Researcher: The target is an OmpR/PhoB-type domain-containing protein from Pleomorphomonas.

Target sequence: MPQADWPAGSRLRKPTTAPIRLDARLDFLMSCKTEFGLTPAESRLLQCLMQARACTKPHLHAVVAPEAEPKIIDVFVCKIRGKLRKFQVRIDTIWGQGYAMTEESKRLVLARTGGQP

Starting minibinder: PRNWAELSEKEIEELSEAAFEAIFDYLDEQGVDDVDMDLDAKMLEGLENMMRHPDGGPTEEQLFEIFQTLGRKMGLTDKQIEDMFNIAMRIVN

Folding the sequences together gives this model.
């Protein structure tokens, strides 16, 4: 299985500087449910992957399910992959570090959802 | 058949990922609303520990008992639990 390399020179900590309205982010999350059948936690995880070039597992854990065991993030990714497979959206494992989506996969998600991730 | 003692940590994680993606596809086809991610995480960890610790981790029989206990809490039928376990074993063996 090919492994995505960690992006060189990337700024992985946060999305761009422009403020995004809260209702636009809620619209994205609601679209994830209607378009992909994602649960609220799965939608928040996908949102994080949309906002950065790559996300570490500790970051995803802190944002998505801080009260659960960190292994839960691996479970969420497995479930999201299954639900998104028919849309040809791919989430890559960066072994030992985290997860990322290609720009092509991000465009496929945006094409099906409303709002702003 | 696979020799788990020769697997790297990366290979164990790749196999457990593949196993659980197949399990979740199966459960979706069964119409199962699997919302208990803590139980899913425990089963995933058990599968990885079985491969990681052949001498000290759960045996295959013990892992099946873990799958039964947690699967019943998730509301799965015994047939669904057996299918789920067999899918995992086919992938990791």
């Amino acid at each position: 299985m090919p492994q995505a390399d960690w992006p060189a020179g990337s700024r992985l900590r946060k999305p761009t500087t422009a403020p995004i309205r809260l209702d636009a982010r809620l619209d994205f999350l609601m679209s994830c449910k209607t378009e992909f059948g994602l649960t609220p936690a799965e939608s928040r995880l996908l949102q994080c992957l949309m906002q950065a070039r790559a996300c570490t597992k500790p970051h995803l854990h802190a944002v998505v399910a801080p009260e659960a065991e960190p292994k839960i993030i691996d479970v969420f990714v497995c479930k999201i992959r299954g639900k998104l497979r028919k849309f040809q959206v791919r989430i890559d494992t960066i072994w030992g570090q985290g997860y990322a989506m290609t720009e092509e996969s991000k465009r496929l998600v945006l094409a099906r959802t409303g709002g702003q991730p | 058949p696979r020799n788990w003692a020769e697997l790297s940590e990366k290979e164990i994680e790749e196999l457990s990922e593949a196993a659980f993606e197949a399990i979740f596809d199966y459960l979706d086809e069964q119409g199962v609303d699997d919302v208990d991610m803590d139980l899913d995480a425990k089963m995933l960890e058990g599968l990885e520990n079985m491969m990681r610790h052949p001498d000290g981790g759960p045996t295959e029989e013990q892992l099946f008992e873990i799958f039964q206990t947690l699967g019943r809490k998730m509301g799965l039928t015994d047939k669904q639990i057996e299918d789920m376990f067999n899918i995992a074993m086919r992938i990791v063996n």

Modeller: All the structures and binding effects here come from computation rather than measurement.

Researcher: The first variant changes binder Glu13 to Met and Glu48 to Tyr. Glu13 rests against target Trp95, and Glu48 forms a salt bridge with target Lys71. Does the pair give better affinity than the starting design has?

Modeller: No, far poorer predicted affinity, with no reliable bound arrangement. Losing the salt bridge may contribute, but the two mutations' effects can't be separated. The start remains the running best.

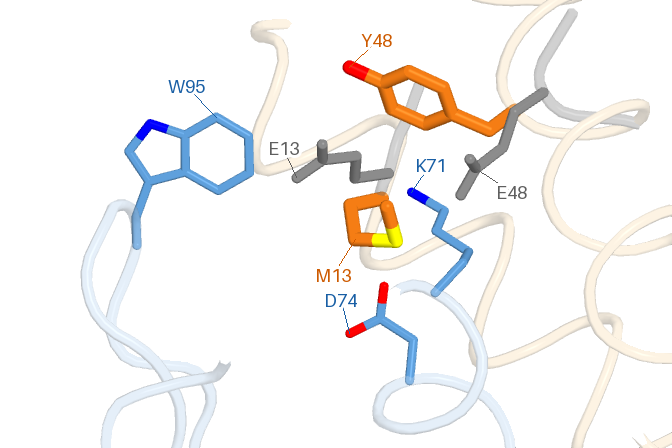
Binder Glu13 to Met and Glu48 to Tyr, with old side chains gray, new ones orange, and target Lys71, Asp74 and Trp95 blue. Dashes in these pictures mark polar contacts in a single prediction; a bond that most other predictions lack is treated as absent in the text.

Researcher: Binder Asp40, in helix 2, touches target Val75 and pairs with Lys79. Weaker or stronger with Asp40 to Ile?

Modeller: Much weaker, as predicted, so Asp40 stays. The complex is too uncertain to read contacts from. Isoleucine branches close to the backbone, which may fit poorly at this point in the helix.

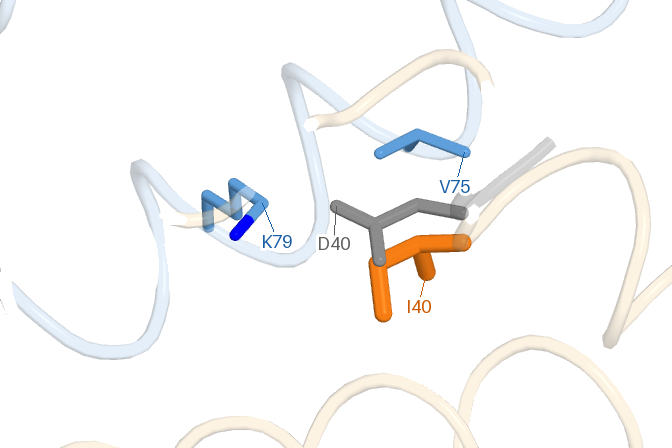
Binder Asp40 to Ile, laid onto the earlier design's pose, with target Val75 and Lys79.

Researcher: Back in helix 1, binder Glu13 lies against target Trp95. Is Glu13 to His an upgrade for binding?

Modeller: Yes, a predicted upgrade, and it becomes the running best. His13 keeps the Trp95 contact, and its ring plausibly suits tryptophan's flat face. Elsewhere, binder Phe20 gains contact with target Val75 and Cys78, and binder Asp34 takes over from Met37 in packing against target Lys79.

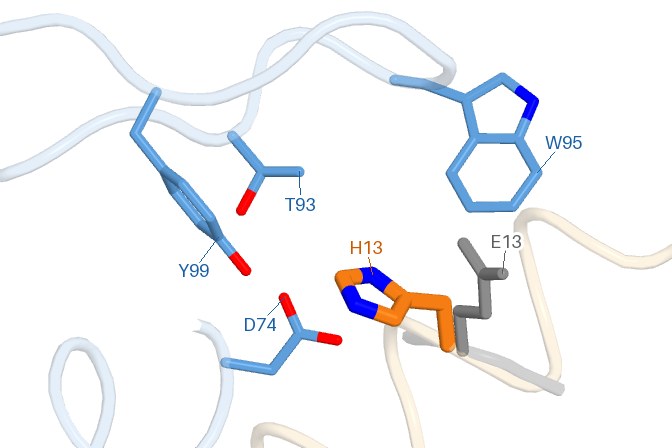
Binder Glu13 to His, with target Asp74, Thr93, Trp95 and Tyr99.

Researcher: Binder Ala41, in helix 2, sits against target Lys71. Does Ala41 to Gly weaken the interaction?

Modeller: Yes, it greatly weakens the modelled interaction. Glycine only grazes target Lys71, Ile72 and Val75, and the packing gained by binder Phe20 and Asp34 disappears. Removing the methyl group probably costs both contact and helix stability.

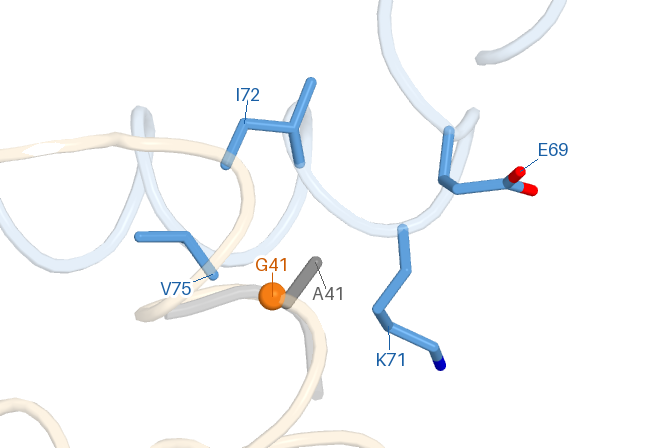
Binder Ala41 to Gly, with target Glu69, Lys71, Ile72 and Val75.

Researcher: Binder Phe24, in helix 1, covers target Val75, Cys78 and Lys79. Does Phe24 to Trp give better affinity than the running best has?

Modeller: No, poorer computed affinity. Tryptophan keeps only Lys79. Binder Glu17 gains a hydrogen bond to target Tyr99 but also approaches the like charge of target Asp74. The larger ring seems unable to settle where phenylalanine does.

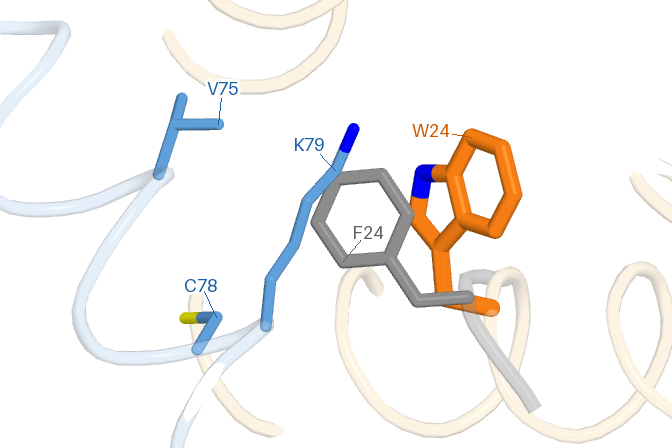
Binder Phe24 to Trp, with target Val75, Cys78 and Lys79.

Researcher: Binder His13 contacts target Trp95, while binder Met37, in helix 2, contacts target Ile72 and Phe76. Weaker or stronger with His13 to Asp plus Met37 to Ile?

Modeller: Neither, by prediction, so the running best stands. Asp13 hardly reaches Trp95, while Ile37 adds target Val75 and Lys79. Binder Phe20 and Asp34 lose packing. Gains and losses may cancel, though neither mutation is seen alone.

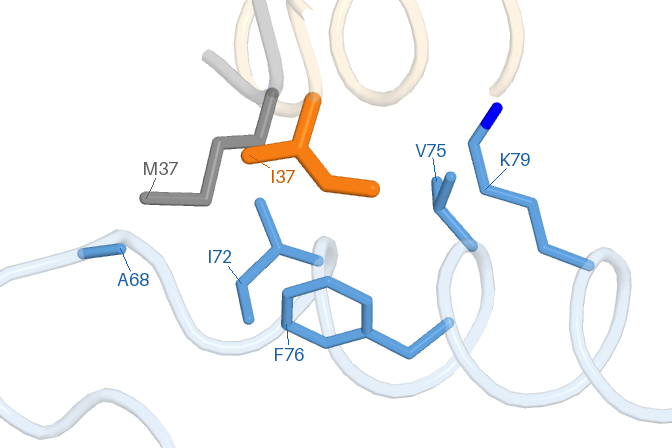
Binder Met37 to Ile, with target Ile72, Val75, Phe76 and Lys79.

Researcher: Binder Glu17, in helix 1, has several target partners: it touches Cys78, forms a salt bridge with Arg81 and hydrogen-bonds to Thr93. Is Glu17 to Met an upgrade?

Modeller: Yes, a large upgrade in predicted binding, and the new running best. Met17 gives up those polar links and nestles among target Asp74, Val77, Cys78 and Tyr99, while binder His13 now reaches Asp74 too. This largely nonpolar patch likely prefers a flexible hydrophobic chain to a carboxylate, which is costly to pull out of water.

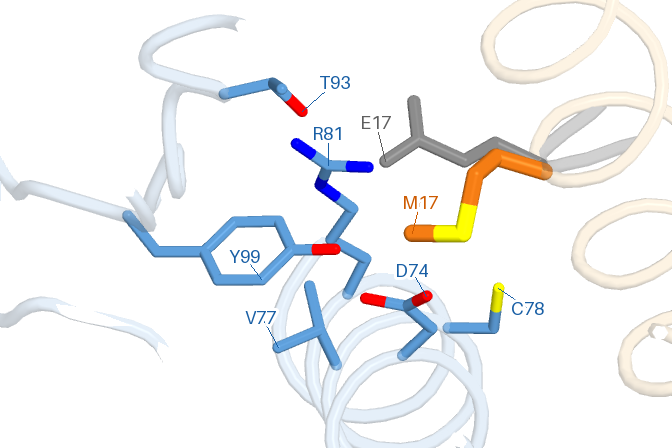
Binder Glu17 to Met, with target Asp74, Val77, Cys78, Arg81, Thr93 and Tyr99.

Researcher: Binder Asp40 still meets target Val75 and Lys79, and Leu44, a helical turn along, contacts target Lys71, Asp74 and Val75. Does Asp40 to Met with Leu44 to Met weaken the interaction?

Modeller: No, the modelled interaction tightens, and both join the running best. Met40 only brushes Val75, and Met44 lies against Lys71 and Val75. Target Lys79 loses its salt bridges to binder Asp40 and Asp34 but gains a backbone hydrogen bond with binder Asp33. Binder Met37 also spreads onto target Val75 and Lys79. The benefit may come from this resettling of neighbours, and neither mutation can take sole credit.

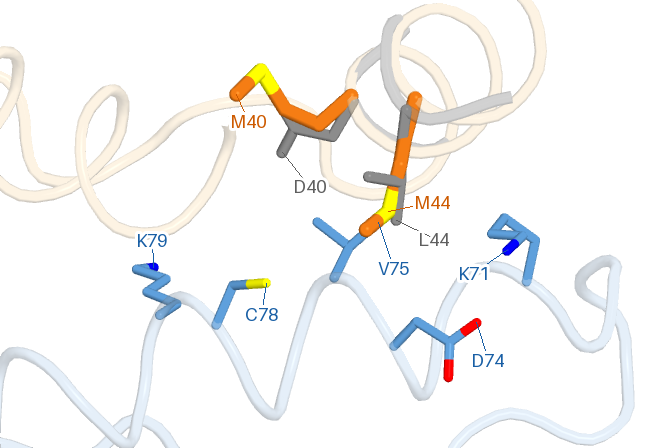
Binder Asp40 to Met and Leu44 to Met, with target Lys71, Asp74, Val75 and Lys79.

Researcher: Binder Met37 now spans target Ile72, Val75, Phe76 and Lys79. Does Met37 to Asp give better affinity?

Modeller: No, about equal predicted affinity, so Met37 stays. Aspartate keeps those partners and adds a salt bridge to Lys79. Losses elsewhere may offset that: binder His13, Phe20 and Asp33 let go of target Asp74, Cys78 and Lys79, respectively.

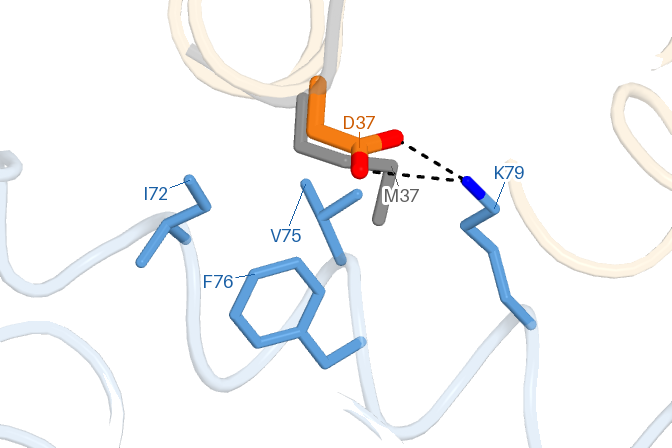
Binder Met37 to Asp, with target Ile72, Val75, Phe76 and Lys79.

Researcher: Binder His13 touches target Asp74 and Trp95. Weaker or stronger with His13 to Ile?

Modeller: Far weaker in the prediction, and the binder has no dependable placement on the target. That leaves no contacts to explain the drop, though a nonpolar side chain may be a poor match for a site bordering Asp74.

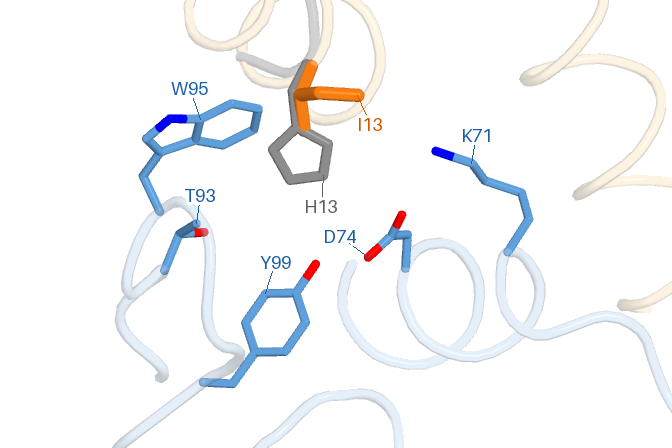
Binder His13 to Ile, laid onto the earlier design's pose, with target Asp74, Thr93, Trp95 and Tyr99.

Researcher: Binder Ala41 currently meets target Lys71 and Ile72. Is Ala41 to Met an upgrade over the running best?

Modeller: No, computed binding moves sideways, and alanine stays. Methionine keeps both contacts and extends to target Glu69 and Val75. There appears to be room here, but little reward for filling it.

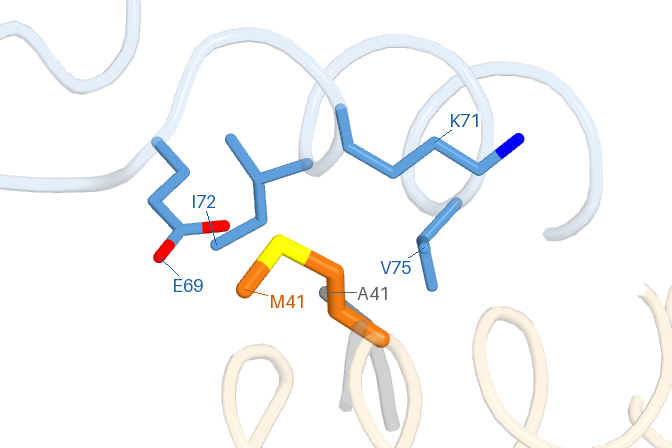
Binder Ala41 to Met, with target Glu69, Lys71, Ile72 and Val75.

Researcher: Binder Glu21, in helix 1, leans on target Cys78 and pairs with Arg81. Does Glu21 to Asp weaken the interaction?

Modeller: No, the predicted interaction is essentially unaffected, and the running best keeps Glu21. The shorter acid loses Cys78 but holds the salt bridge, suggesting that charge matters more than reach here.

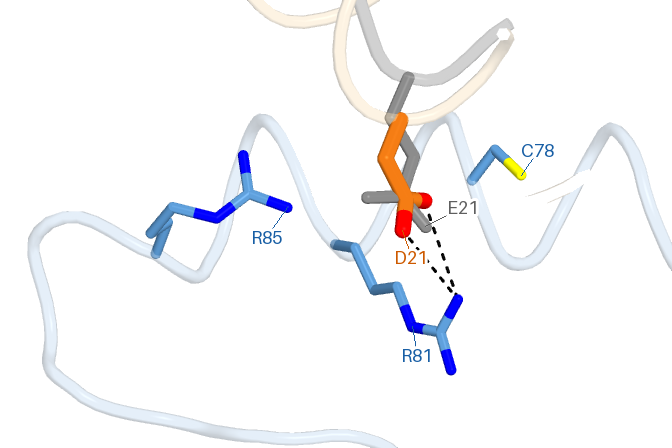
Binder Glu21 to Asp, with target Cys78, Arg81 and Arg85.

Researcher: Binder Thr59 lies in a loop and has no lasting contact with the target. Does Thr59 to Ser give better affinity?

Modeller: No, expected affinity is about equal, and it isn't carried forward. Serine also stays clear of the target, which probably explains why this conservative swap matters so little.

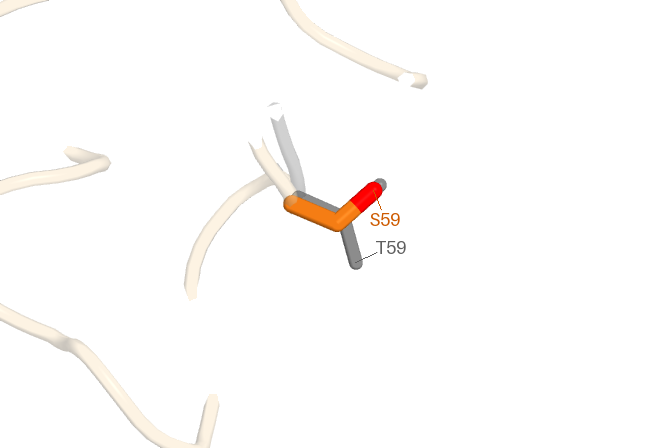
Binder Thr59 to Ser, with no target residue near enough to draw.

Researcher: Binder Ala19 in helix 1 and Asn49 in helix 2 also lack regular target partners. Weaker or stronger with Ala19 to Ser and Asn49 to Glu?

Modeller: Neither, as modelled, so the running best is unchanged. Neither new side chain engages the target, and the added hydroxyl and charge presumably lie too far away to matter.

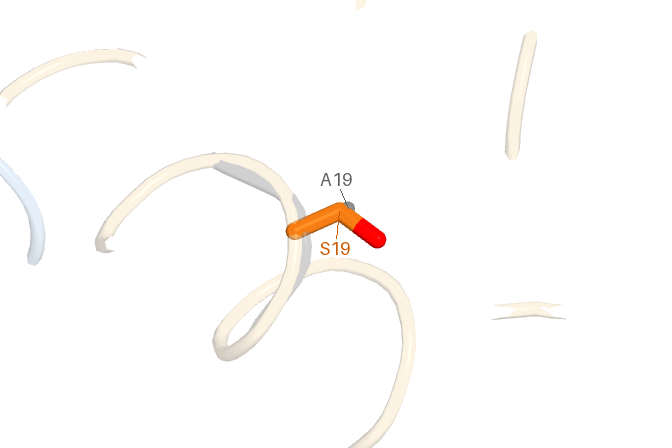
Binder Ala19 to Ser, with no target residue close enough to show.

Researcher: Return to binder Met37, against target Ile72, Val75, Phe76 and Lys79. Is Met37 to Trp an upgrade?

Modeller: No, a downgrade in predicted binding. Tryptophan touches the same residues, but binder Ala41 loses target Ile72. The bulky, rigid ring may prop the next turn of helix away from the surface.

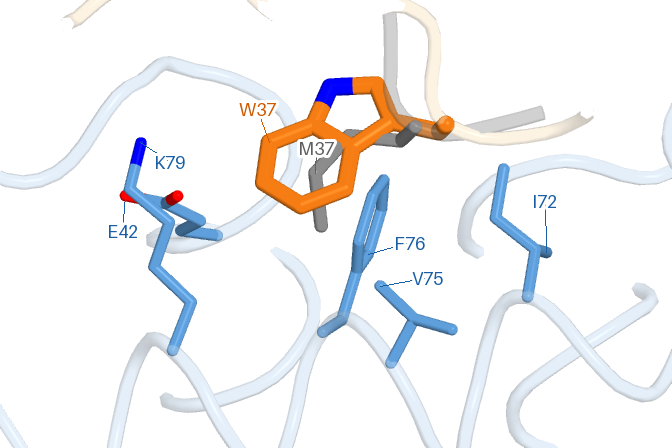
Binder Met37 to Trp, with target Ile72, Val75, Phe76 and Lys79.

Researcher: In helix 2, binder Asp38 skims target Ala68 and Ile72, and binder Ala41 contacts target Lys71 and Ile72. Does Asp38 to Tyr with Ala41 to Leu weaken the interaction?

Modeller: No, the computed interaction hardly changes, and the pair isn't kept. Tyr38 only grazes Ile72, while Leu41 adds target Glu69 and Val75. Binder Glu45 picks up target Lys71, and binder Met37 loses Ile72. As with methionine, extra reach at position 41 seems to bring little.

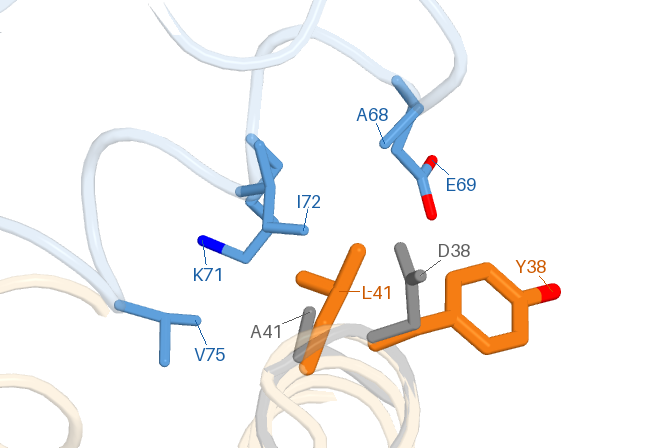
Binder Asp38 to Tyr and Ala41 to Leu, with target Ala68, Glu69, Lys71, Ile72 and Val75.

Researcher: Which design is best overall?

Modeller: The one carrying Glu13 to His, Glu17 to Met, Asp40 to Met and Leu44 to Met. It is predicted to bind far better than the start, with a confidently modelled interface.

Its sequence: PRNWAELSEKEIHELSMAAFEAIFDYLDEQGVDDVDMDLMAKMMEGLENMMRHPDGGPTEEQLFEIFQTLGRKMGLTDKQIEDMFNIAMRIVN

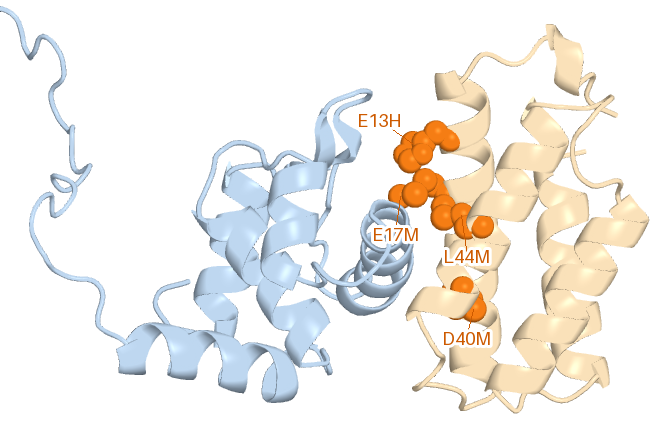
The whole final complex, with the target pale blue, the binder pale orange and side chains that differ from the start as orange spheres.

Researcher: So what does this target want from a binder?

Modeller: The predictions favor nonpolar cover for the target helix running from Lys71 through Lys79. From binder helix 1, that means methionine rather than glutamate at 17, reaching target Val77, Cys78 and Tyr99, and phenylalanine at 24, with Phe20 alongside. Histidine is favored at 13, beside target Trp95, though aspartate holds level when paired with Ile37.

In binder helix 2, methionines at 40 and 44 are favored as a pair. Position 37 accepts methionine or aspartate, and alanine is enough at 41. Around this core, binder acids at 21, 25 and 48 pair with target Arg81, Arg85 and Lys71, although no variant isolates the value of those bridges.

The predictions argue against isoleucine at binder positions 13 and 40, glycine at 41, and tryptophan at 24 or 37. They favor a side chain that fits its patch, and extra bulk or another salt bridge is no guarantee of a gain.